# Fitting a helical minibinder to the strands of YabP

A site built from β-strands poses a mixed chemical problem. Backbone groups need hydrogen-bond partners, greasy side chains need cover, and charged neighbours need water or an opposite charge. All of these met on one surface of the sporulation protein YabP from Brockia lithotrophica, the target of this 93-residue minibinder. Every structure and binding effect here was predicted by computer, not measured at the bench.

Target sequence: MVANAGHELALKGRKYLAVSGVVKVDRFDDEEFLVETGEGYLLIRGEGLTLRHLDVEVGDIAIEGRIDEMLYLEEGPGRERRGLFGKLFG

Starting binder: SSSARESMESSGRYAIKYLNKVADENLDEERAEKVKEGLKELEELEDLEEIIEVIDKIKEVLAEVDDERVKVGKQILELYKQAVKEEIEARAQ

Backbone model:
Amino acid sequence: MVANAGHELALKGRKYLAVSGVVKVDRFDDEEFLVETGEGYLLIRGEGLTLRHLDVEVGDIAIEGRIDEMLYLEEGPGRERRGLFGKLFG
Amino acid sequence: SSSARESMESSGRYAIKYLNKVADENLDEERAEKVKEGLKELEELEDLEEIIEVIDKIKEVLAEVDDERVKVGKQILELYKQAVKEEIEARAQ
């Protein structure tokens, strides 16, 4: 039996993305969500993104729209410009 | 603190945009006016404790509205409130 109470993704047709194990939502907009999960920071990019479901206590979100990119960022946005983003911006 | 501030600013902008649409499309005229007034206050306020008070006021206006978009809007306000609280804590360190 798999005891997966942590982070999961369920992507349906590139139009609906359910995310569990969300610790915090760091950034929202129509083209980009940045969420902290138990498995690291997750960057979601797309077009016409809107929240269909949001439960801050359970840590579940569902995003609807065209999903173009899902990228795990091991270092996160952090206070310091280290890792990939630090290299790109200085 | 940079991460906390960015989260607060992002969630604030999103909440304002989302709730303006809710006020235009999903609320009666009286509630819509009250929500829009609160959203204008959020755009102008710098005091984080006052921002929390306005968030709570908007949530109260929406408390009895049975509408799916309003339910999501209240959750977005809760995320914004949490981001503001985290920035308060970050500044206290």
């Amino acid at each position: 039996m798999v005891a997966n109470a942590g982070h999961e993704l369920a992507l349906k047709g590139r139009k609906y993305l359910a995310v569990s194990g969300v610790v915090k939502v760091d950034r929202f907009d129509d083209e980009e969500f940045l969420v902290e999960t138990g498995e690291g920071y997750l960057l979601i990019r797309g077009e016409g993104l809107t929240l269909r479901h949001l439960d801050v206590e359970v840590g579940d979100i569902a995003i609807e729209g065209r999903i173009d990119e899902m990228l795990y960022l091991e270092e996160g946005p952090g206070r310091e410009r280290r890792g990939l983003f630090g290299k790109l911006f200085g | 603190s940079s991460s906390a501030r960015e989260s607060m600013e992002s969630s604030g902008r999103y909440a304002i945009k989302y709730l303006n649409k809710v006020a235009d499309e999903n609320l009666d005229e009286e509630r819509a006016e009250k929500v829009k007034e609160g959203l204008k206050e959020l755009e102008e306020l710098e005091d984080l404790e006052e921002i929390i008070e306005v968030i709570d006021k908007i949530k109260e206006v929406l408390a009895e509205v049975d509408d799916e978009r309003v339910k999501v809007g209240k959750q977005i306000l809760e995320l914004y409130k949490q981001a503001v609280k985290e920035e308060i804590e970050a500044r206290a360190q």

The binder approached with helices 1 and 4 and served as the first lead. Each mutant was built from the current lead and compared with it. Residues belong to the binder unless labelled as the target's.

## Tyr18Val/Gln75Ile

Predicted binding after Tyr18Val/Gln75Ile was much weaker. Tyr18, in helix 1, had grazed target Thr50 and Leu51, while Gln75, in helix 4, had rested on target Leu54 and hydrogen-bonded to the backbone of target Val56. The mutant could not be placed reliably, so neither edit could be singled out.

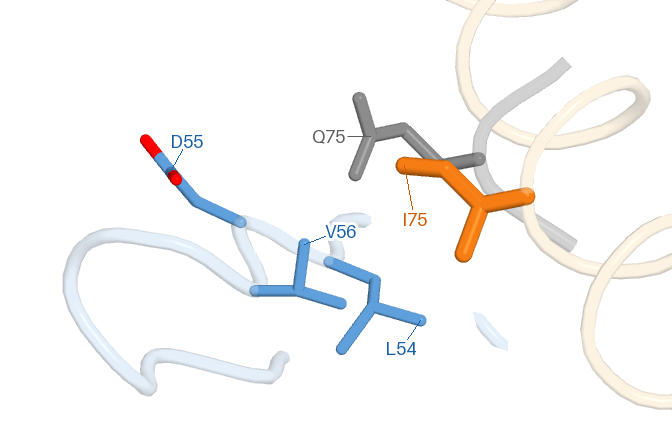
Gln75Ile beside target Leu54, Asp55 and Val56, with the old side chain gray, the new one orange and target residues blue. Each close-up shows one of several predicted models, with close polar atoms joined by dashes; a bond that most other predictions lack is treated as absent in the text.

## Tyr14Ile/Ile76Phe

The Tyr14Ile/Ile76Phe mutant was predicted to be by far the weaker binder. Tyr14, in helix 1, had lain against target Phe28 and Asp29, and Ile76, in helix 4, against target Leu51. Removing one ring and adding another may have spoiled the fit, but no trustworthy binding arrangement emerged.

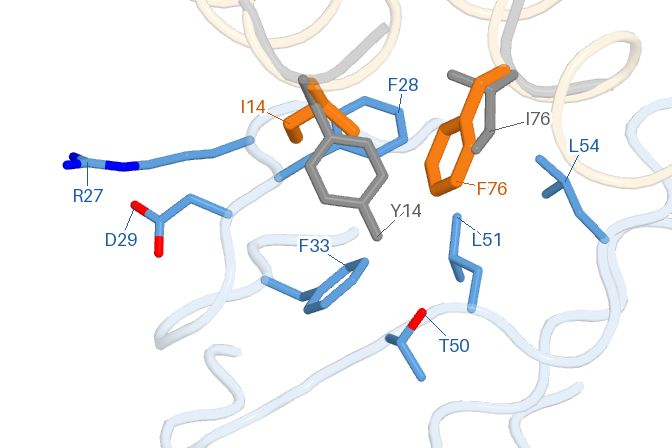
Tyr14Ile/Ile76Phe laid onto the earlier design's pose, near target Phe28, Asp29 and Leu51.

## Ser1Tyr/Tyr14His

Against the current lead, Ser1Tyr/Tyr14His lost on predicted affinity. Ser1, in the terminal loop, had made no lasting contact, whereas histidine at position 14 offered a smaller, more polar ring to target Phe28. That made it the likelier cause, although the mutant's placement was too uncertain to tell.

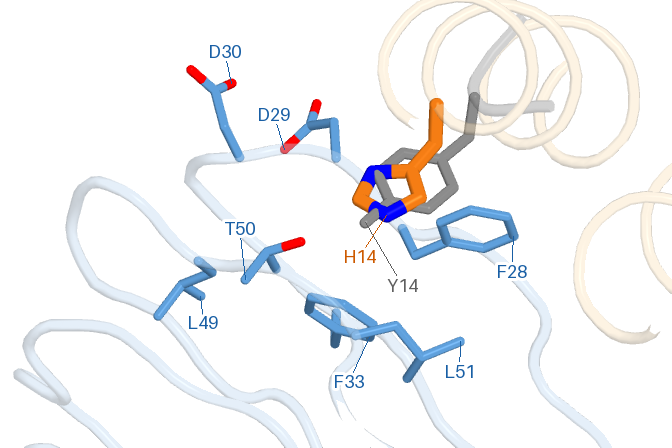
Tyr14His near target Phe28, Asp29 and Leu51.

## Ser11His/Gln75Gly

Ser11His/Gln75Gly likely made a tighter binder, and this mutant became the current lead. In helix 1, Ser11 had touched only target Phe28. His11 kept that contact, added target Asp26 and hydrogen-bonded to the backbone of target Val25, as suits a ring that can both pack and bond. Gly75 gave up the glutamine's hydrogen bond and merely brushed target Leu54 and Val56.

Elsewhere, Tyr18 gained a hydrogen bond to the backbone of target Leu51, and Arg69 met target Arg52. Losing the glutamine may have let the helices settle differently, but the two edits were never separated.

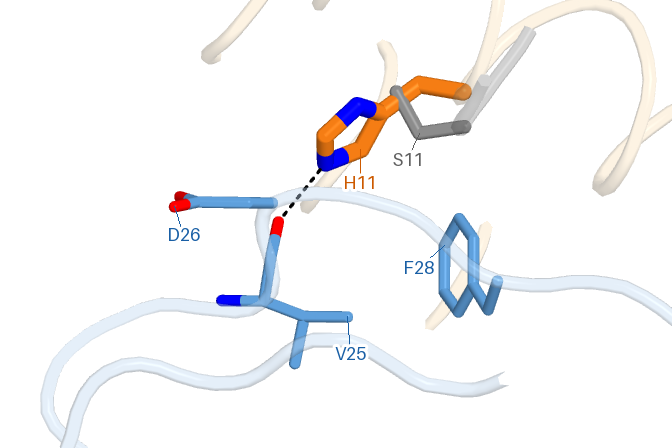
Ser11His beside target Val25, Asp26 and Phe28.

## Tyr14Trp

In silico, Tyr14Trp lowered affinity for the target. Tryptophan kept the contacts with target Phe28 and Asp29 and reached target Asp30 and Thr50 too. Touching more residues did not help, perhaps because the bulkier ring fitted this partly polar spot less well.

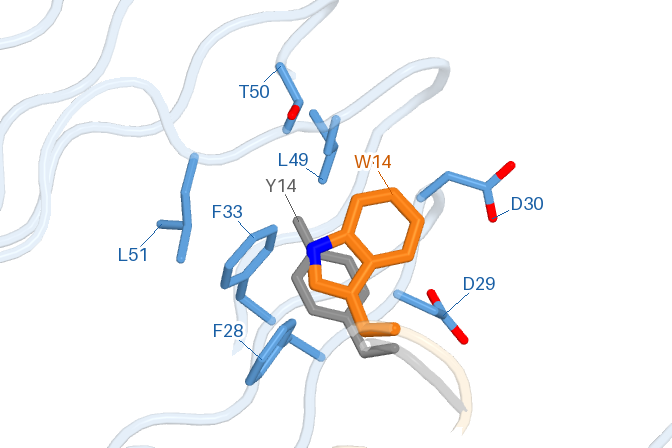
Tyr14Trp among target Phe28, Asp29, Asp30 and Thr50.

## Val72Ile/Leu79Ile

Val72Ile/Leu79Ile, both in helix 4, was expected to weaken the complex. Val72 had sat against target Leu51 and His53, and isoleucine added target Arg52 and Leu54. At position 79, isoleucine retained target Phe28, Leu54 and Val56 but lost target Val25. Crowding at 72 or the altered branching at 79 could have been responsible.

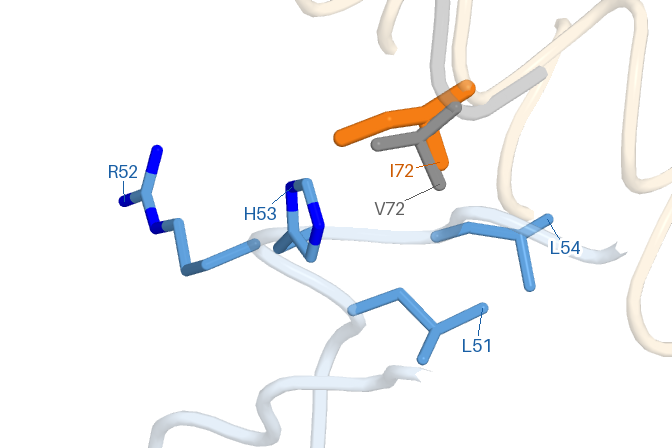
Val72Ile beside target Leu51, Arg52, His53 and Leu54.

## Ser3Arg/Leu79Met

Computed binding after Ser3Arg/Leu79Met was stronger, and both edits were carried forward. Near the start of helix 1, Ser3 had lacked a steady partner. The longer arginine hydrogen-bonded to target Tyr41 and lay against target Pro77. Met79 touched the same hydrophobic residues as leucine, target Val25, Phe28, Leu54 and Val56. Its flexible chain may have suited that cluster, but its share of the gain was unknown.

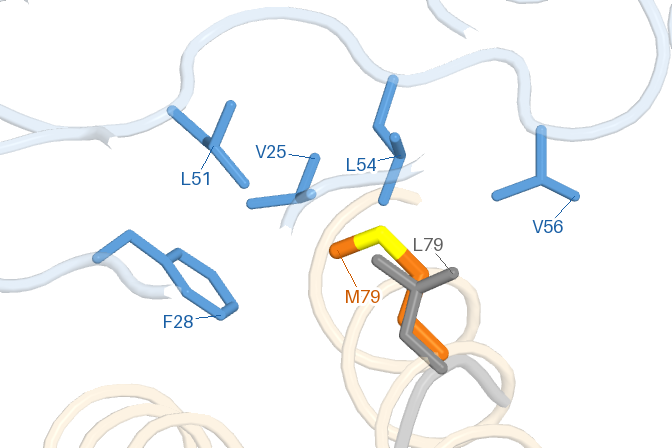
Leu79Met against target Val25, Phe28, Leu54 and Val56.

## Ser10Thr/Arg69Lys

Built from the new lead, Ser10Thr/Arg69Lys was much the weaker binder in the predictions. Ser10, in helix 1, had touched target Arg27 and hydrogen-bonded to the backbone of target Phe28. Threonine touched both without that bond, perhaps because its methyl group displaced the hydroxyl. In helix 4, Lys69 made no lasting contact where arginine had been near the like charge of target Arg52. Arg3 also lost its bond to target Tyr41.

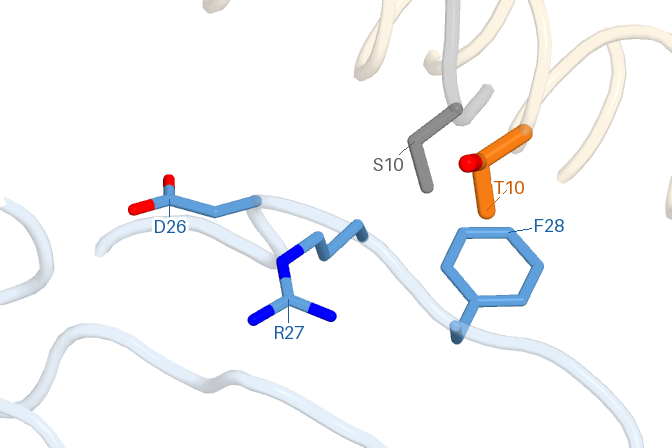
Ser10Thr beside target Asp26, Arg27 and Phe28.

## Val72Ala/Glu86Asn

Val72Ala/Glu86Asn lost heavily on modelled affinity. Alanine still touched target His53 but no longer reached target Leu51, and farther along helix 4, neutral Asn86 gave up the glutamate's salt bridge with target Lys24. Either loss could have mattered. Tyr18 gained packing against target Leu51, while Arg3 again let go of target Tyr41.

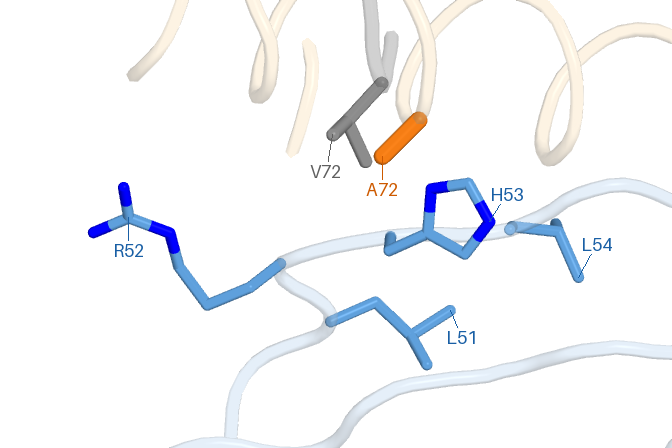
Val72Ala near target Leu51 and His53.

## Ser2Gly/Ser10Lys

Ser2Gly/Ser10Lys likely made a far looser binder, and it had no dependable placement on the target. Ser2, in helix 1, had held no steady contact. Suspicion therefore fell on Lys10, which put a long, positive side chain where a small hydroxyl had fitted next to target Arg27.

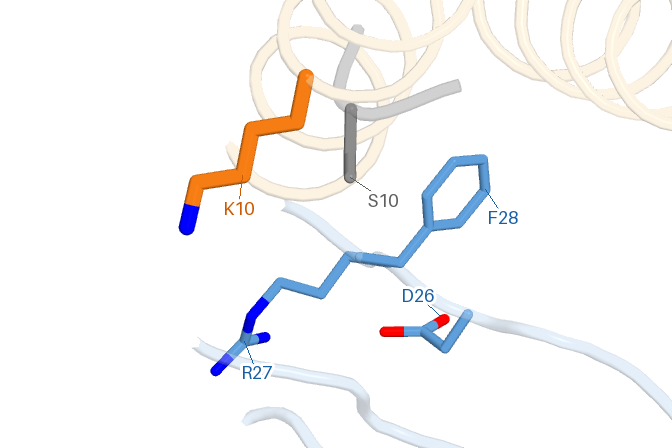
Ser10Lys near target Asp26, Arg27 and Phe28.

## Ser7Asp/Tyr14Ile

In silico, Ser7Asp/Tyr14Ile sharply lowered affinity. Ser7, in helix 1, had hydrogen-bonded to the backbone of target Asp26. Aspartate, which cannot normally donate such a bond, only skimmed target Arg27. Ile14 kept target Phe28 but lost target Asp29 and the hydrogen bond that Tyr14 made to the backbone of target Leu51 in the current lead. The binder shifted, Ile76 met target Phe28, Ser10 left target Arg27, and Arg3 lost its bond to target Tyr41.

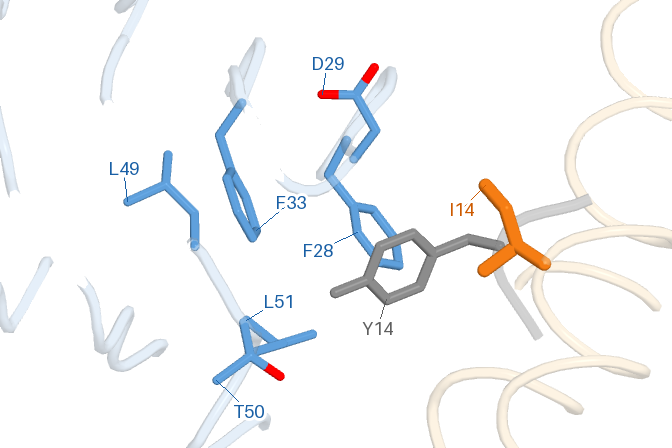
Tyr14Ile near target Phe28, Asp29 and Leu51.

## Glu6Ser

Glu6Ser was expected to leave the complex about as strong as before, and it was not kept. Glu6, in helix 1, had only brushed target Arg27, and serine made no lasting contact. The opposite charges had apparently contributed little.

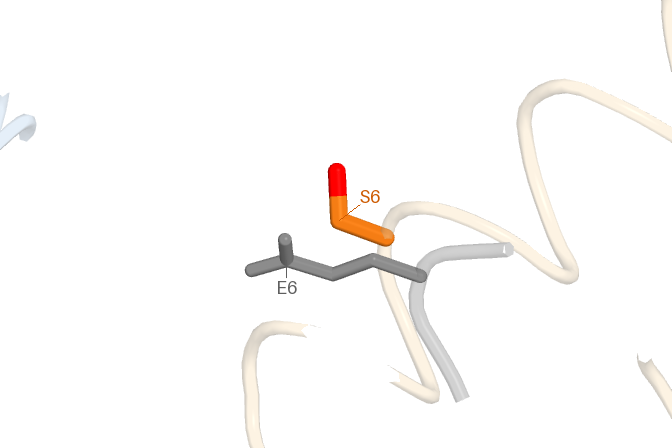
Glu6Ser, with no target residue close enough to be drawn.

## Tyr14Ile

Predicted binding after Tyr14Ile alone was much weaker. Isoleucine again touched only target Phe28, giving up target Asp29 and the backbone bond to target Leu51. New contact between Ile76 and target Phe28 did not make up for it. Together with the histidine and tryptophan mutants, this suggested that the spot suited tyrosine's particular pairing of a flat ring and a distant hydroxyl.

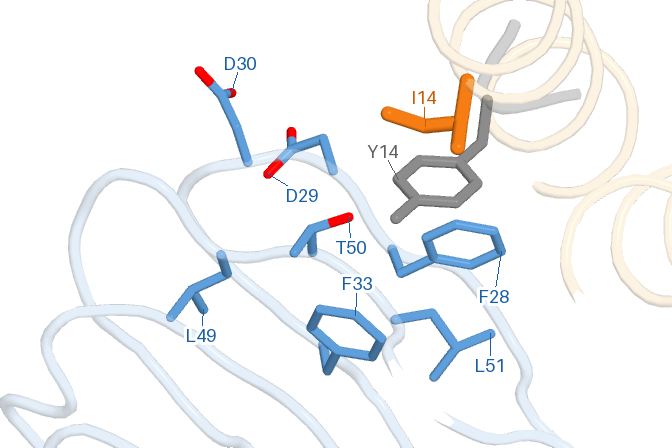
Tyr14Ile beside target Phe28, Asp29, Thr50 and Leu51.

## Ser2Val

The Ser2Val mutant was computed to be neither appreciably stronger nor weaker, so the current lead stood. Neither side chain engaged the target steadily. The bond from Arg3 to target Tyr41 disappeared at no clear cost, suggesting that it was dispensable.

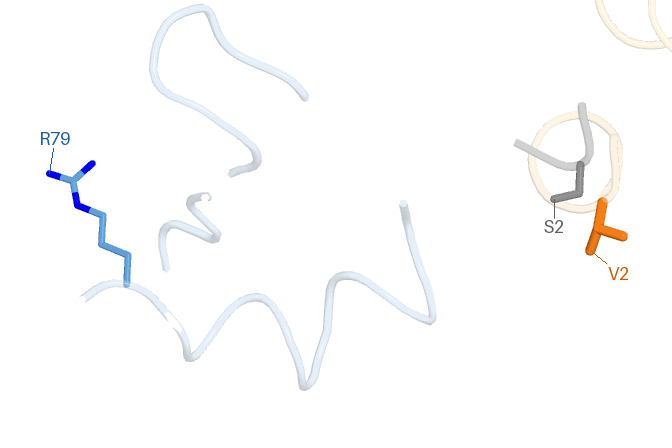
Ser2Val near target Arg79.

## Arg3Glu/Val72Asn

Against the current lead, Arg3Glu/Val72Asn lost badly on predicted affinity. Glu3 abandoned target Tyr41 and Pro77 and placed a negative charge near target Glu80. Asn72 stayed against target His53 and hydrogen-bonded to the backbone of target Arg52 and Leu54, but lost target Leu51. Charge repulsion, lost hydrophobic cover or both may have outweighed the new bonds.

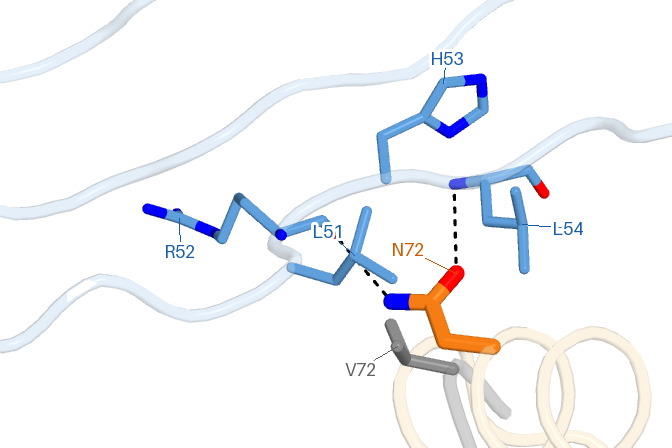
Val72Asn beside target Leu51, Arg52, His53 and Leu54.

## Glu6Arg

Glu6Arg likely made a tighter binder, and the edit was kept. The contacts did not explain why: a glutamate that had grazed target Arg27 became a like charge close to it, and Arg3 lost its bond to target Tyr41. Since serine here had changed little, simply removing the acid seemed insufficient. Longer-range attraction to the target's acidic residues was one possibility.

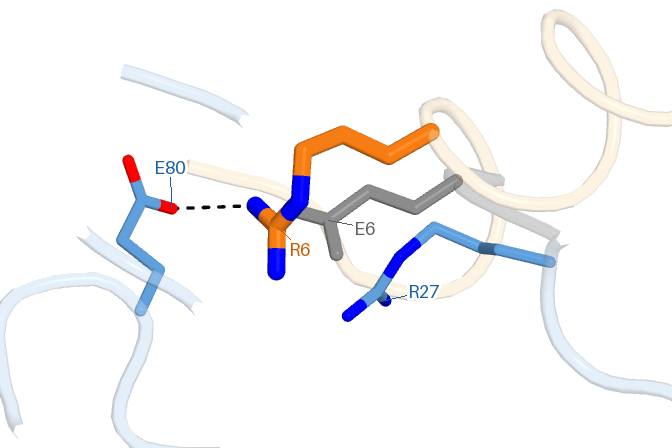
Glu6Arg near target Arg27 and Glu80.

## Arg3Ala

In silico, Arg3Ala greatly lowered affinity. In the current lead, Arg3 had still rested on target Pro77, and alanine made no steady contact. This single edit showed that the arginine mattered to the prediction even without its hydrogen bond, presumably through its reach, its charge or both.

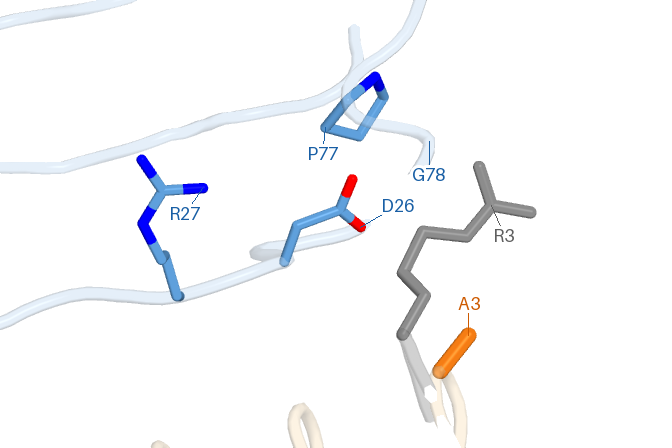
Arg3Ala near target Pro77 and Gly78.

## Arg69Trp/Gln82Arg

Arg69Trp/Gln82Arg was expected to strengthen the complex, and both edits were kept. Neither of these helix 4 positions had a steady partner in the current lead. Trp69 settled against target Thr50 and Arg52, offering a broad, neutral ring to the target's arginine, and Arg82 formed a salt bridge with target Glu57. Met79 lost touch with target Val56. Either new contact could have driven the gain.

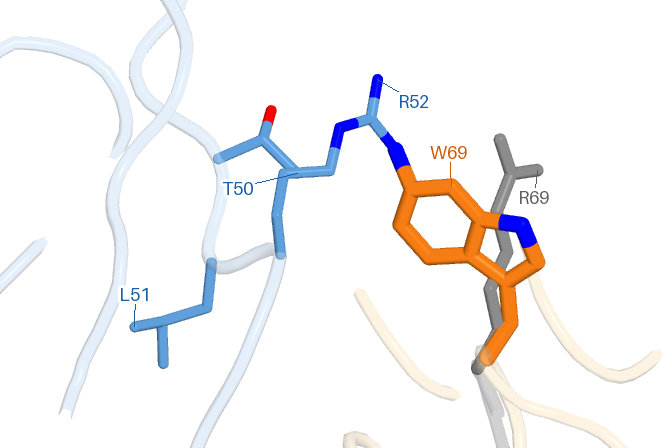
Arg69Trp against target Thr50 and Arg52.

## The final design

That mutant was the best overall, with a confidently modelled interface and far stronger predicted binding than the start. It carried Ser3Arg/Glu6Arg/Ser11His/Arg69Trp/Gln75Gly/Leu79Met/Gln82Arg.

Final binder: SSRARRSMESHGRYAIKYLNKVADENLDEERAEKVKEGLKELEELEDLEEIIEVIDKIKEVLAEVDDEWVKVGKGILEMYKRAVKEEIEARAQ

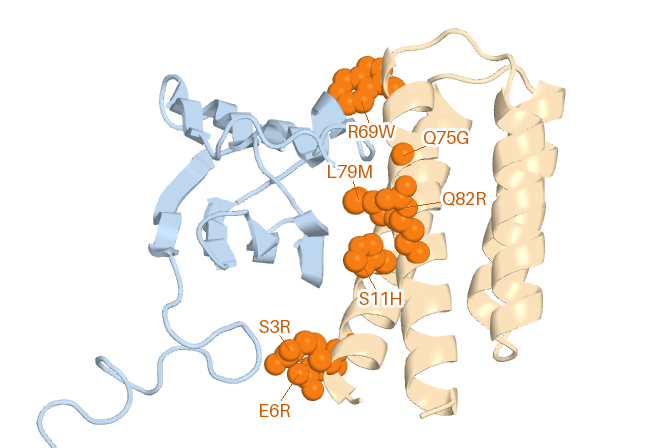
The final complex, with the target pale blue, the binder pale orange and side chains that differ from the start as orange spheres.

## What this target wants

Along helix 1, the predictions favored side chains that hydrogen-bonded to the target's backbone: small serines at 7 and 10, histidine at 11, and tyrosines at 14 and 18. Tyr14 had the most direct support. Along helix 4, they favored hydrophobic Val72, Ile76 and Met79 over target Val25, Phe28, Leu51 and Leu54, with glycine at 75 and tryptophan at 69, although these were only ever changed in pairs.

Around that core, the favored design paired Lys17 with target Asp30, Arg82 with target Glu57 and Glu86 with target Lys24. Single edits supported arginine at both 3 and 6.

The predictions argued against replacing Tyr14 or shortening Arg3. Less directly, they disfavored enlarging Ser10, putting an acid at 3 or 7, changing Val72 or removing the charge at 86. Extra contacts alone were no guarantee of better predicted binding.